# Editing a minibinder against shikimate kinase

The target was shikimate kinase from Bacteroidota.

Target sequence: MKIFLIGFMGSGKSTVGVDLAHILGYRFIDLDEYIEQKHNLSIKLIFETKGEDYFRMIENETLKEVCSFEGDFVISSGGGTSCFYNNIDYMNRNGITVYLRAEVSTLVARLIESKVDRPLLWGKTKDELNEYIIRVLNERKKYYEKAQVIIDADNANPKDLAQLIISTVNI

Starting minibinder: QSVEERLQDLYIKAMVALYDNGGDASNPEAAAAFSELAAFMKENGIKELDKELLPDASDEDIEIANRLLPEFRQ

Modelled complex:
């Protein structure tokens, strides 16, 4: 069984994913971390040295590799993963897709609170970040909404969201 | 797997092999991947790649691939 968590950055995919995998007795893969380990480079450096087109291609290849693994996994993907190279269709054929949907205000608040280095957020005012998130969500919505399950991630902690996913997919 | 999905898989394999080997199409890994792509294209009557076949590919990468593919068509 494979469960894919998709959604915008700051939706909690990896934190929820870790808790979900723990509760289910599944293994956990953060696709971005797996790419970084495999290439011995940060995603930031991959973008800077080889470009986004290259990253989207290896992201597609790595998704297919993970889909070929035997066993039970929770996979968190990057915010753009489902939006390229028919990746959402691959995920839907190989397991259960769960979109962690959050309001723009929730995403802004979580990204501002996060101490994770996010180059796309640097130099932005709160209003600029808000406008950026609105625009990108509008572009990605058609991909995220292809998920088999949509979970509202506002005002809930990772463990509660993991339990909600379990009850919703009836695992 | 559709023709479009297989074409995408082979295109991605070829381009990644090219970039991983410094853009050297004569590298054995890159050459094998481009030969496989070219053979599939021939079997399916595809003469060149474009954004209709590969919507997410950049114009630059499509141009690179189309420039190299004639060397591998047999």
């Amino acid at each position: 069984m494979k469960i894919f968590l998709i959604g915008f950055m700051g939706s909690g995919k990896s934190t929820v994913g870790v808790d979900l995998a723990h509760i289910l007795g599944y293994r956990f893969i953060d696709l971005d971390e797996y790419i970084e380990q495999k290439h011995n480079l940060s995603i930031k450096l991959i973008f800077e040295t080889k470009g986004e087109d290259y990253f989207r291609m290896i992201e597609n290849e790595t998704l297919k590799e993970v889909c070929s693994f035997e066993g039970d996994f929770v996979i968190s993907s990057g915010g753009g993963t489902s939006c390229f190279y028919n990746n959402i269709d691959y995920m839907n054929r190989n397991g259960i897709t769960v979109y962690l949907r959050a309001e723009v205000s929730t995403l802004v608040a979580r990204l501002i609170e996060s101490k994770v280095d996010r180059p796309l957020l640097w130099g932005k005012t709160k209003d600029e970040l808000n406008e950026y998130i609105i625009r990108v969500l509008n572009e990605r919505k058609k991909y995220y909404e292809k998920a088999q399950v949509i979970i509202d991630a506002d005002n809930a902690n990772p463990k509660d969201l993991a339990q909600l996913i379990i009850s919703t997919v009836n695992i | 797997q559709s023709v479009e999905e297989r074409l995408q898989d082979l295109y991605i394999k070829a381009m990644v092999a090219l970039y991983d080997n410094g853009g050297d199409a004569s590298n054995p890994e890159a050459a094998a991947a481009f030969s496989e792509l070219a053979a599939f294209m021939k079997e399916n009557g595809i003469k060149e790649l474009d954004k209709e076949l590969l919507p997410d590919a950049s114009d630059e990468d499509i141009e690179i691939a189309n420039r190299l593919l004639p060397e591998f068509r047999q």

All structures and binding outcomes described here were predicted by computation, and none was measured in an experiment.

## Step 1: E to D at position 5, Y to F at position 11, D to N at position 24

Together, these edits were predicted to impair binding severely, so the starting design remained the parent. On the binder's first helix, E5 had formed a salt bridge with target R93 and Y11 had grazed target M57 and Y85, while loop residue D24 had no lasting contact. The variant could not be placed reliably on the target. A shorter acid may have struggled to reach R93, but the edits' effects could not be separated.

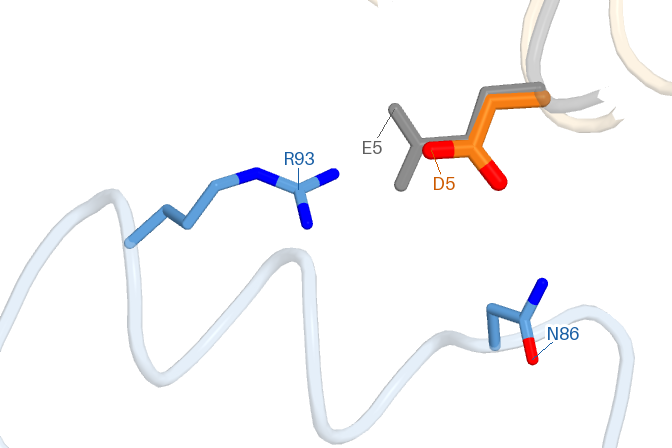
E to D at position 5, overlaid on the parent's pose near target N86 and R93, with the old side chain gray, the new one orange and target residues blue. Here and below, any dashes link polar atoms that lie close in one sampled model; the description keeps to bonds found in a majority of the models.

## Step 2: K to S at position 13

The calculation strongly disfavored this first-helix edit, and it was dropped. Binder K13 had only brushed target E61, yet serine left the binding mode uncertain. Lost charge attraction may have contributed, though so faint a contact hardly explains the result.

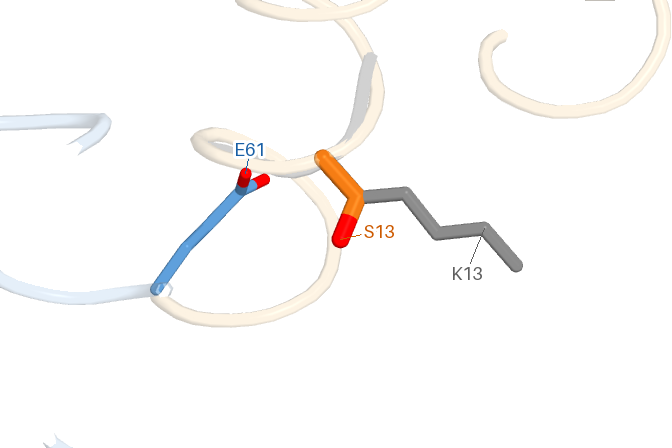
K to S at position 13, overlaid on the parent's pose beside target E61.

## Step 3: A to M at position 57

With methionine in this binder loop, the modelled interface deteriorated sharply, and the parent stood. Alanine had sat at the edge of target Y85, whereas the variant found no dependable placement. There may have been too little room for a long side chain.

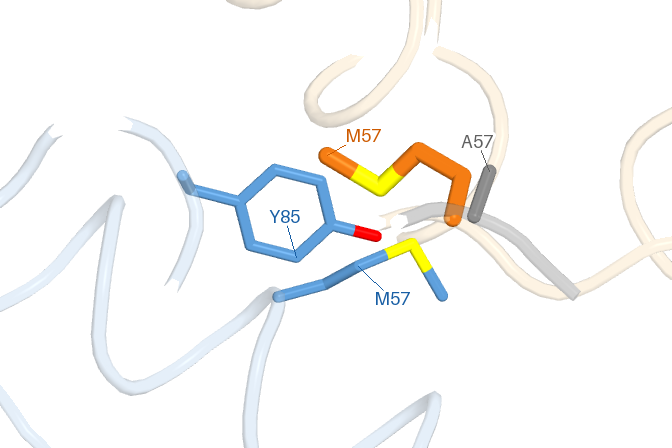
A to M at binder position 57, superimposed on the parent's pose near target M57 and Y85.

## Step 4: E to K at position 5

This charge reversal was predicted to be very harmful and was discarded. Binder E5 had paired with target R93, and with lysine no convincing complex emerged. Replacing an attraction with two neighboring positive charges was a likely cause.

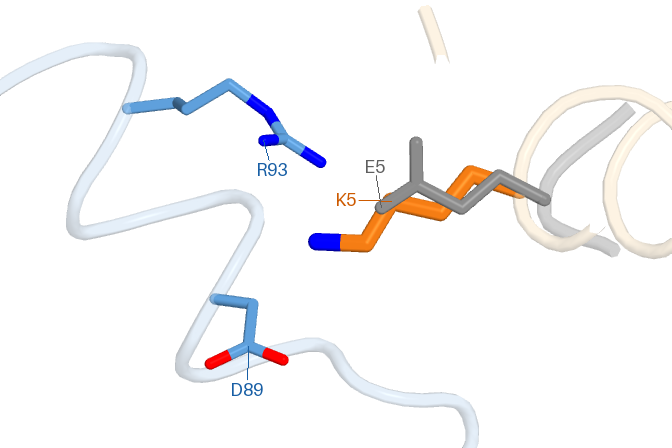
E to K at position 5, with target D89 and R93.

## Step 5: L to F at position 37, D to G at position 56, D to N at position 61

The modelled interface improved with this combination, which became the parent. Position 37, on the binder's second helix, had no consistent target contact as either residue. Loop residue D56 had rested against target F84 and Y85 and hydrogen-bonded to the Y85 backbone, whereas glycine only skimmed Y85. Binder Y11 now settled against that ring.

On the third helix, D61 had been close to the like-charged target D53, and asparagine made a hydrogen bond to it instead. Relief of repulsion was a plausible benefit, although no edit here was tested alone.

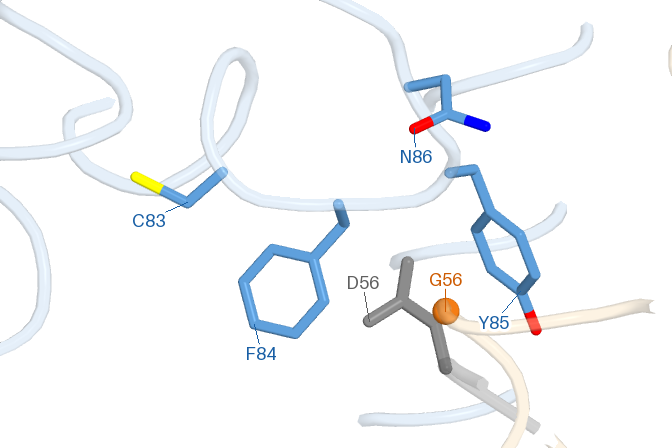
D to G at position 56, with target C83, F84, Y85 and N86.

## Step 6: K to E at position 47

This loop edit was predicted to be harmless but offered no clear gain, so it was not kept. Neither lysine nor glutamate engaged the target steadily, which probably explains the tolerance.

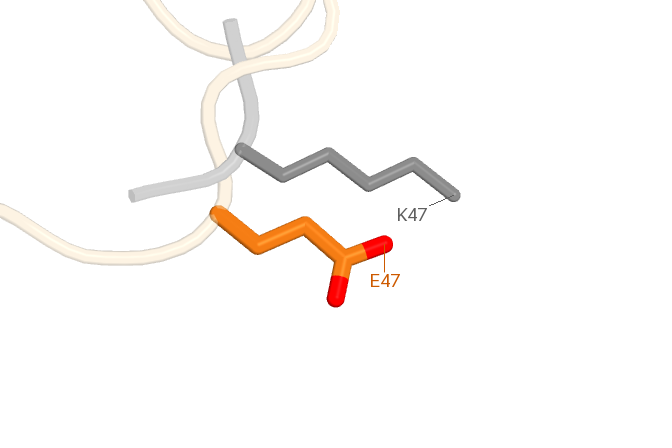
K to E at position 47, with no target residue near enough to draw.

## Step 7: Y to M at position 19, D to L at position 20, G to L at position 56

This set was predicted to diminish binding greatly and was dropped. On the first helix, Y19 had lain against target Y54 and M57, while D20 had made a salt bridge with target K50 and both touched and hydrogen-bonded to Y54. Binder G56 had scarcely reached target Y85. The variant had no trustworthy bound arrangement. Leucine cannot make the polar bonds of D20, but the other edits may also have mattered.

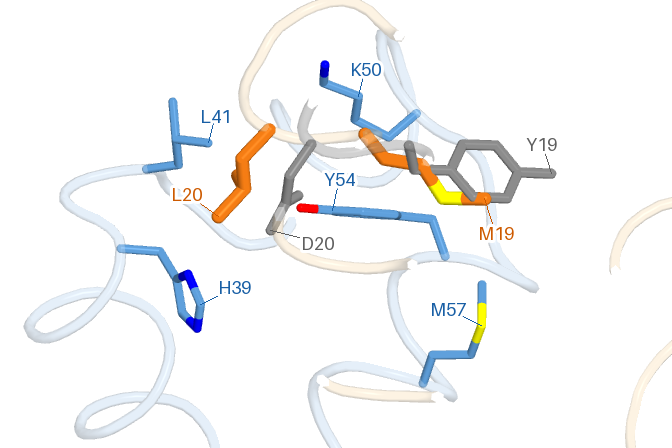
D to L at position 20 and Y to M at position 19, with target H39, L41, K50, Y54 and M57.

## Step 8: V to K at position 16

The calculation disfavored lysine at this first-helix site, and valine stayed. V16 had nestled against target M57, I58 and E61, and lysine kept I58 and E61 but lost M57. Binder Q8 switched its hydrogen bond from the backbone of target Y85 to that of N86, which Q8 and E5 now leaned on. A compact nonpolar side chain seemed to suit the M57 and I58 patch better than a long charged one.

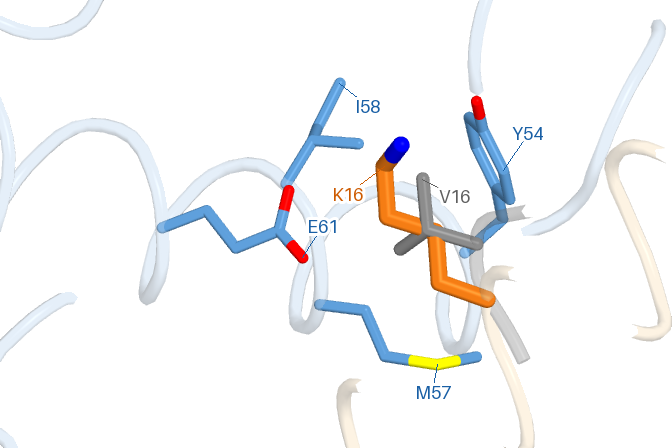
V to K at position 16, with target Y54, M57, I58 and E61.

## Step 9: E to D at position 4

Shortening this first-helix acid was predicted to be helpful, and the edit was carried forward. Neither residue had a stable target contact, and binder Y11 lost its packing against target Y85. The contacts did not explain the gain.

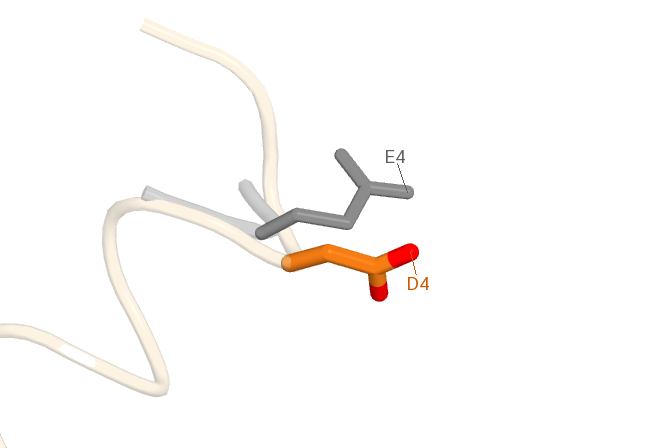
E to D at position 4, with no target residue within drawing range.

## Step 10: G to D at position 56

Restoring aspartate was predicted to boost binding, and this variant became the parent. Where glycine had just grazed target Y85, D56 again fitted against F84 and Y85 and hydrogen-bonded to the Y85 backbone. Binder Y11 also regained its contact with Y85. Aspartate appeared to anchor the binder to this target loop, suggesting that the gain in step 5 had come despite the glycine.

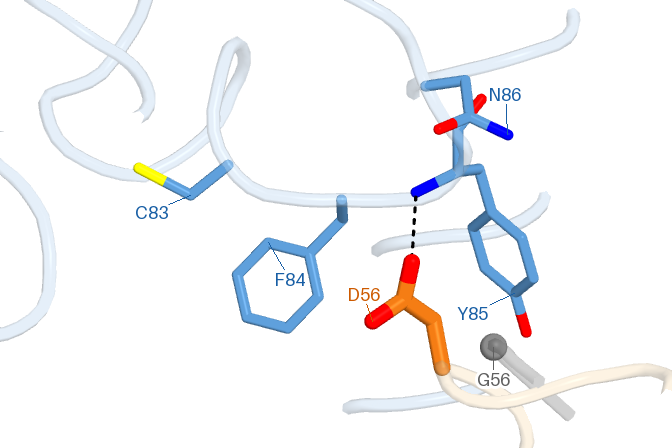
G to D at position 56, with target C83, F84, Y85 and N86.

## Step 11: I to L at position 12

The modelled interface deteriorated greatly with this first-helix edit, which was discarded. I12 had sat among target M57, N60, E61 and Y85, and leucine lost E61. Binder Y11 also came away from M57 and Y85, and V16 from E61, although the backbone of D56 gained a hydrogen bond to Y85. Since the two residues are equal in size, the fit probably depended on where the side chain branched.

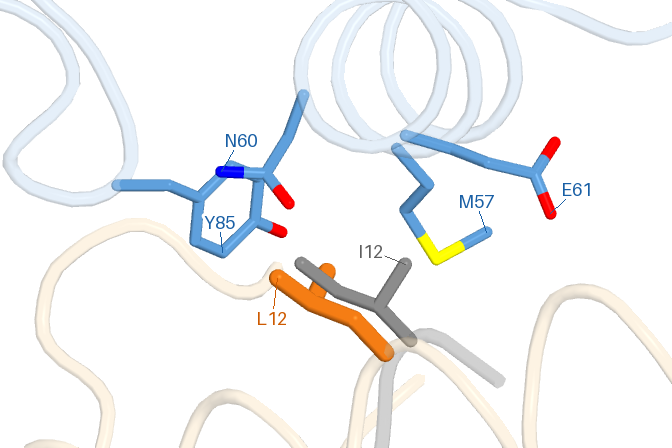
I to L at position 12, with target M57, N60, E61 and Y85.

## Step 12: Y to I at position 19

Predicted binding was essentially unchanged, and the parent kept its tyrosine. Isoleucine retained the contact with target Y54 but not with M57. Binder D20 gained packing against Y54, while Y11 lost it against target Y85. A nonpolar contact with Y54 seemed sufficient here, even without an aromatic ring.

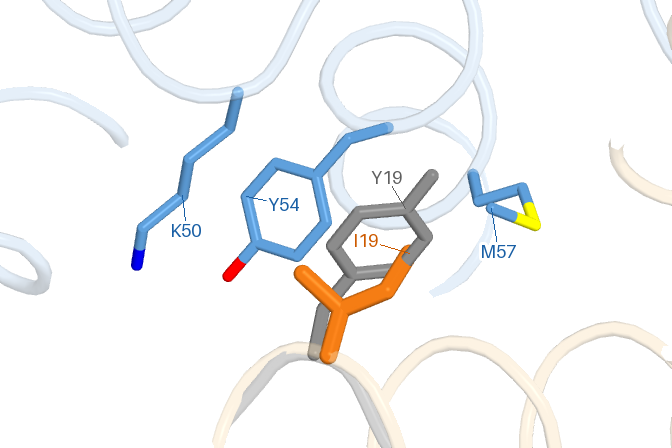
Y to I at position 19, with target K50, Y54 and M57.

## Step 13: N to R at position 61

Arginine was strongly disfavored by the calculation and was not adopted. In this parent, N61 made only glancing contact with target D53 and M57. Arginine lay against D53 and hydrogen-bonded to the backbone of target K50, but binder S58 lost its packing on D53, as did Y11 on target Y85. Its bulk may have unsettled the surrounding fit.

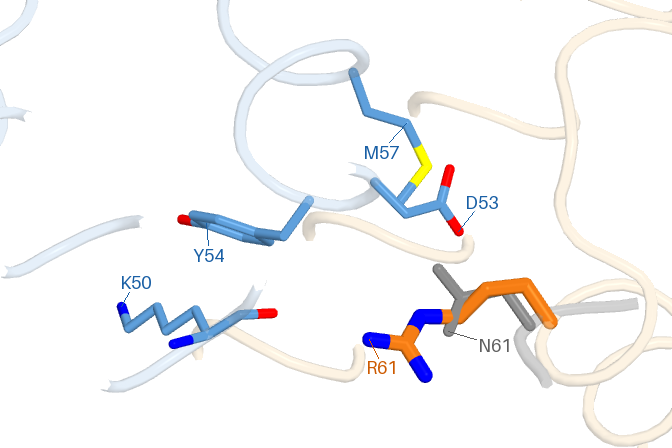
N to R at position 61, with target K50, D53, Y54 and M57.

## Step 14: Y to L at position 11, I to V at position 12, S to K at position 58

These edits were predicted to be highly damaging to binding, and none was kept. Binder Y11 and I12 had both covered target M57 and Y85, and loop residue S58 had touched and hydrogen-bonded to target D53. No reliable complex was obtained. Smaller side chains on the helix or crowding by lysine could each have contributed.

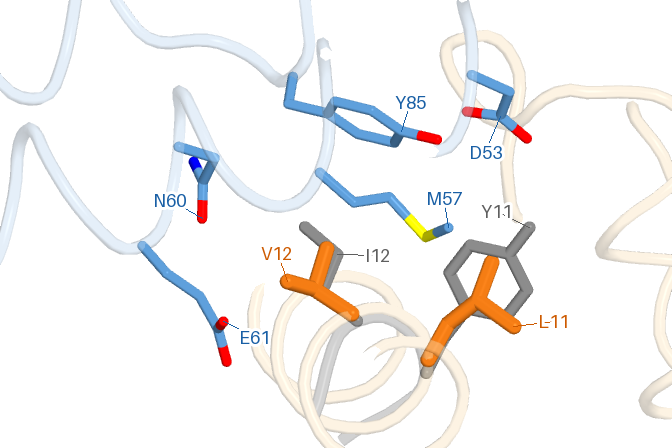
I to V at position 12 and Y to L at position 11, overlaid on the parent's pose with target D53, M57, N60, E61 and Y85.

## Step 15: Y to F at position 11

Removing the hydroxyl was predicted to impair binding severely, so tyrosine stayed. Y11 had packed against target M57 and Y85, which phenylalanine hardly reached. The hydroxyl may have helped seat the ring, though no hydrogen bond from it to the target was seen.

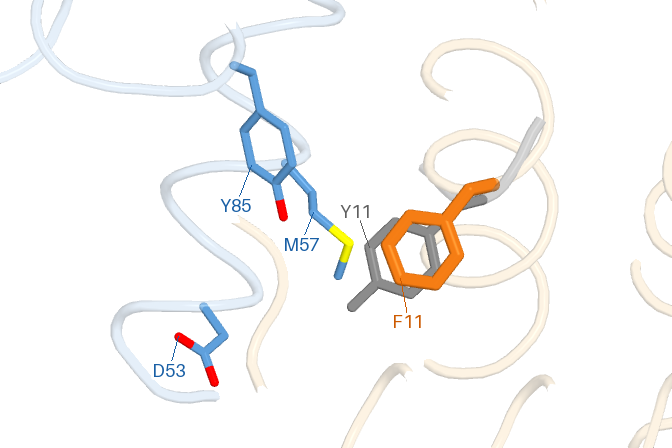
Y to F at position 11, with target D53, M57 and Y85.

## Step 16: I to K at position 12

The calculation heavily disfavored this edit, and it was dropped. Isoleucine had filled the space among target M57, N60, E61 and Y85, whereas the lysine variant had no well-defined placement. Burying a flexible, charged side chain there was probably costly, even with E61 nearby.

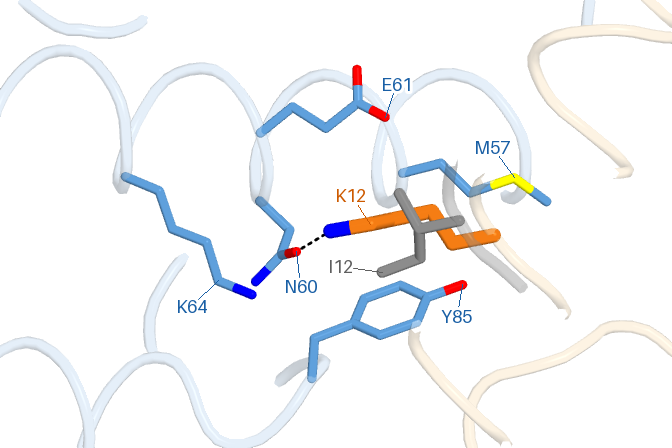
I to K at position 12, with target M57, N60, E61, K64 and Y85.

## Step 17: N to K at position 61

Lysine was predicted to diminish binding sharply, and the parent was retained. In place of asparagine's light touch, it pressed against target D53 and formed a salt bridge with it, but binder Y11 lost its packing against target Y85. As with arginine, a long basic side chain seemed to cost more than its new contacts repaid.

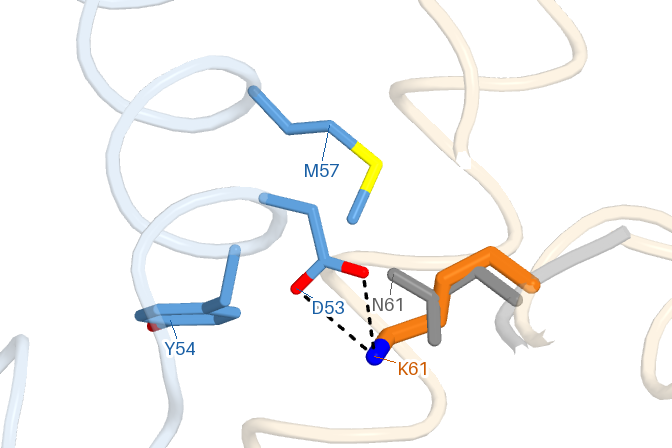
N to K at position 61, with target D53, Y54 and M57.

## Step 18: Y to V at position 11

Valine was predicted to be very harmful and was discarded. Tyrosine had spanned target M57 and Y85, and without it the binder could not be positioned with confidence. Valine was probably too short to bridge them.

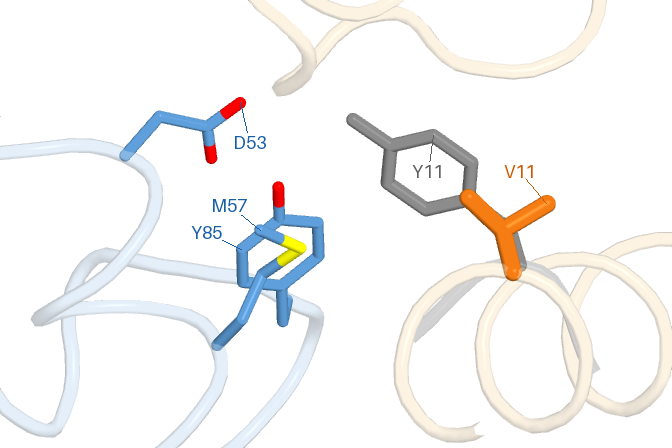
Y to V at position 11, superimposed on the parent's pose with target D53, M57 and Y85.

## The resulting design

The best design was the one from step 10, which the calculation strongly favored over the start. It carried E to D at position 4, L to F at position 37 and D to N at position 61, and its interface was predicted with confidence.

Final sequence: QSVDERLQDLYIKAMVALYDNGGDASNPEAAAAFSEFAAFMKENGIKELDKELLPDASDENIEIANRLLPEFRQ

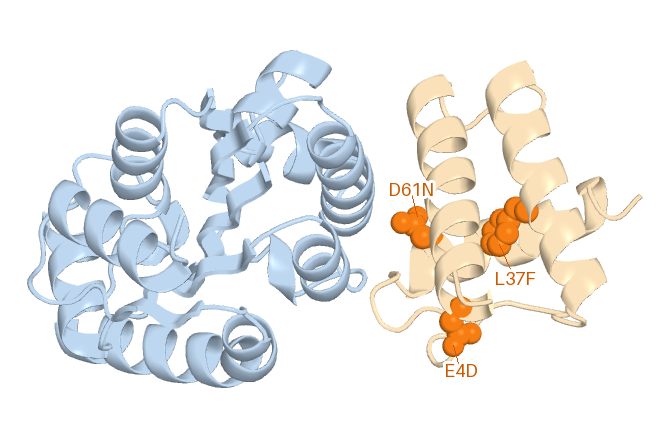
The final complex, with the target pale blue, the binder pale orange and the side chains that differ from the start as orange spheres.

## What this target wants from a binder

The predictions favored a helix covering target M57 and Y85 with closely fitted side chains: tyrosine at binder position 11, isoleucine at 12 and a compact nonpolar residue at 16, with M15 also resting on M57. Position 19 accepted either tyrosine or isoleucine against target Y54.

Polar contacts surrounded this core. Binder E5 and D9 formed salt bridges with target R93 and K64, respectively. Hydrogen bonds joined binder Q8 and D56 to the backbone of target Y85, D20 to target Y54, and S58 to target D53. Aspartate was favored over glycine at position 56, and neutral asparagine over lysine or arginine at 61.

The calculations argued against lysine at positions 5, 12 and 16, serine at 13, methionine at 57, and even conservative replacements at 11 and 12. A new salt bridge or hydrogen bond did not by itself mean better predicted binding.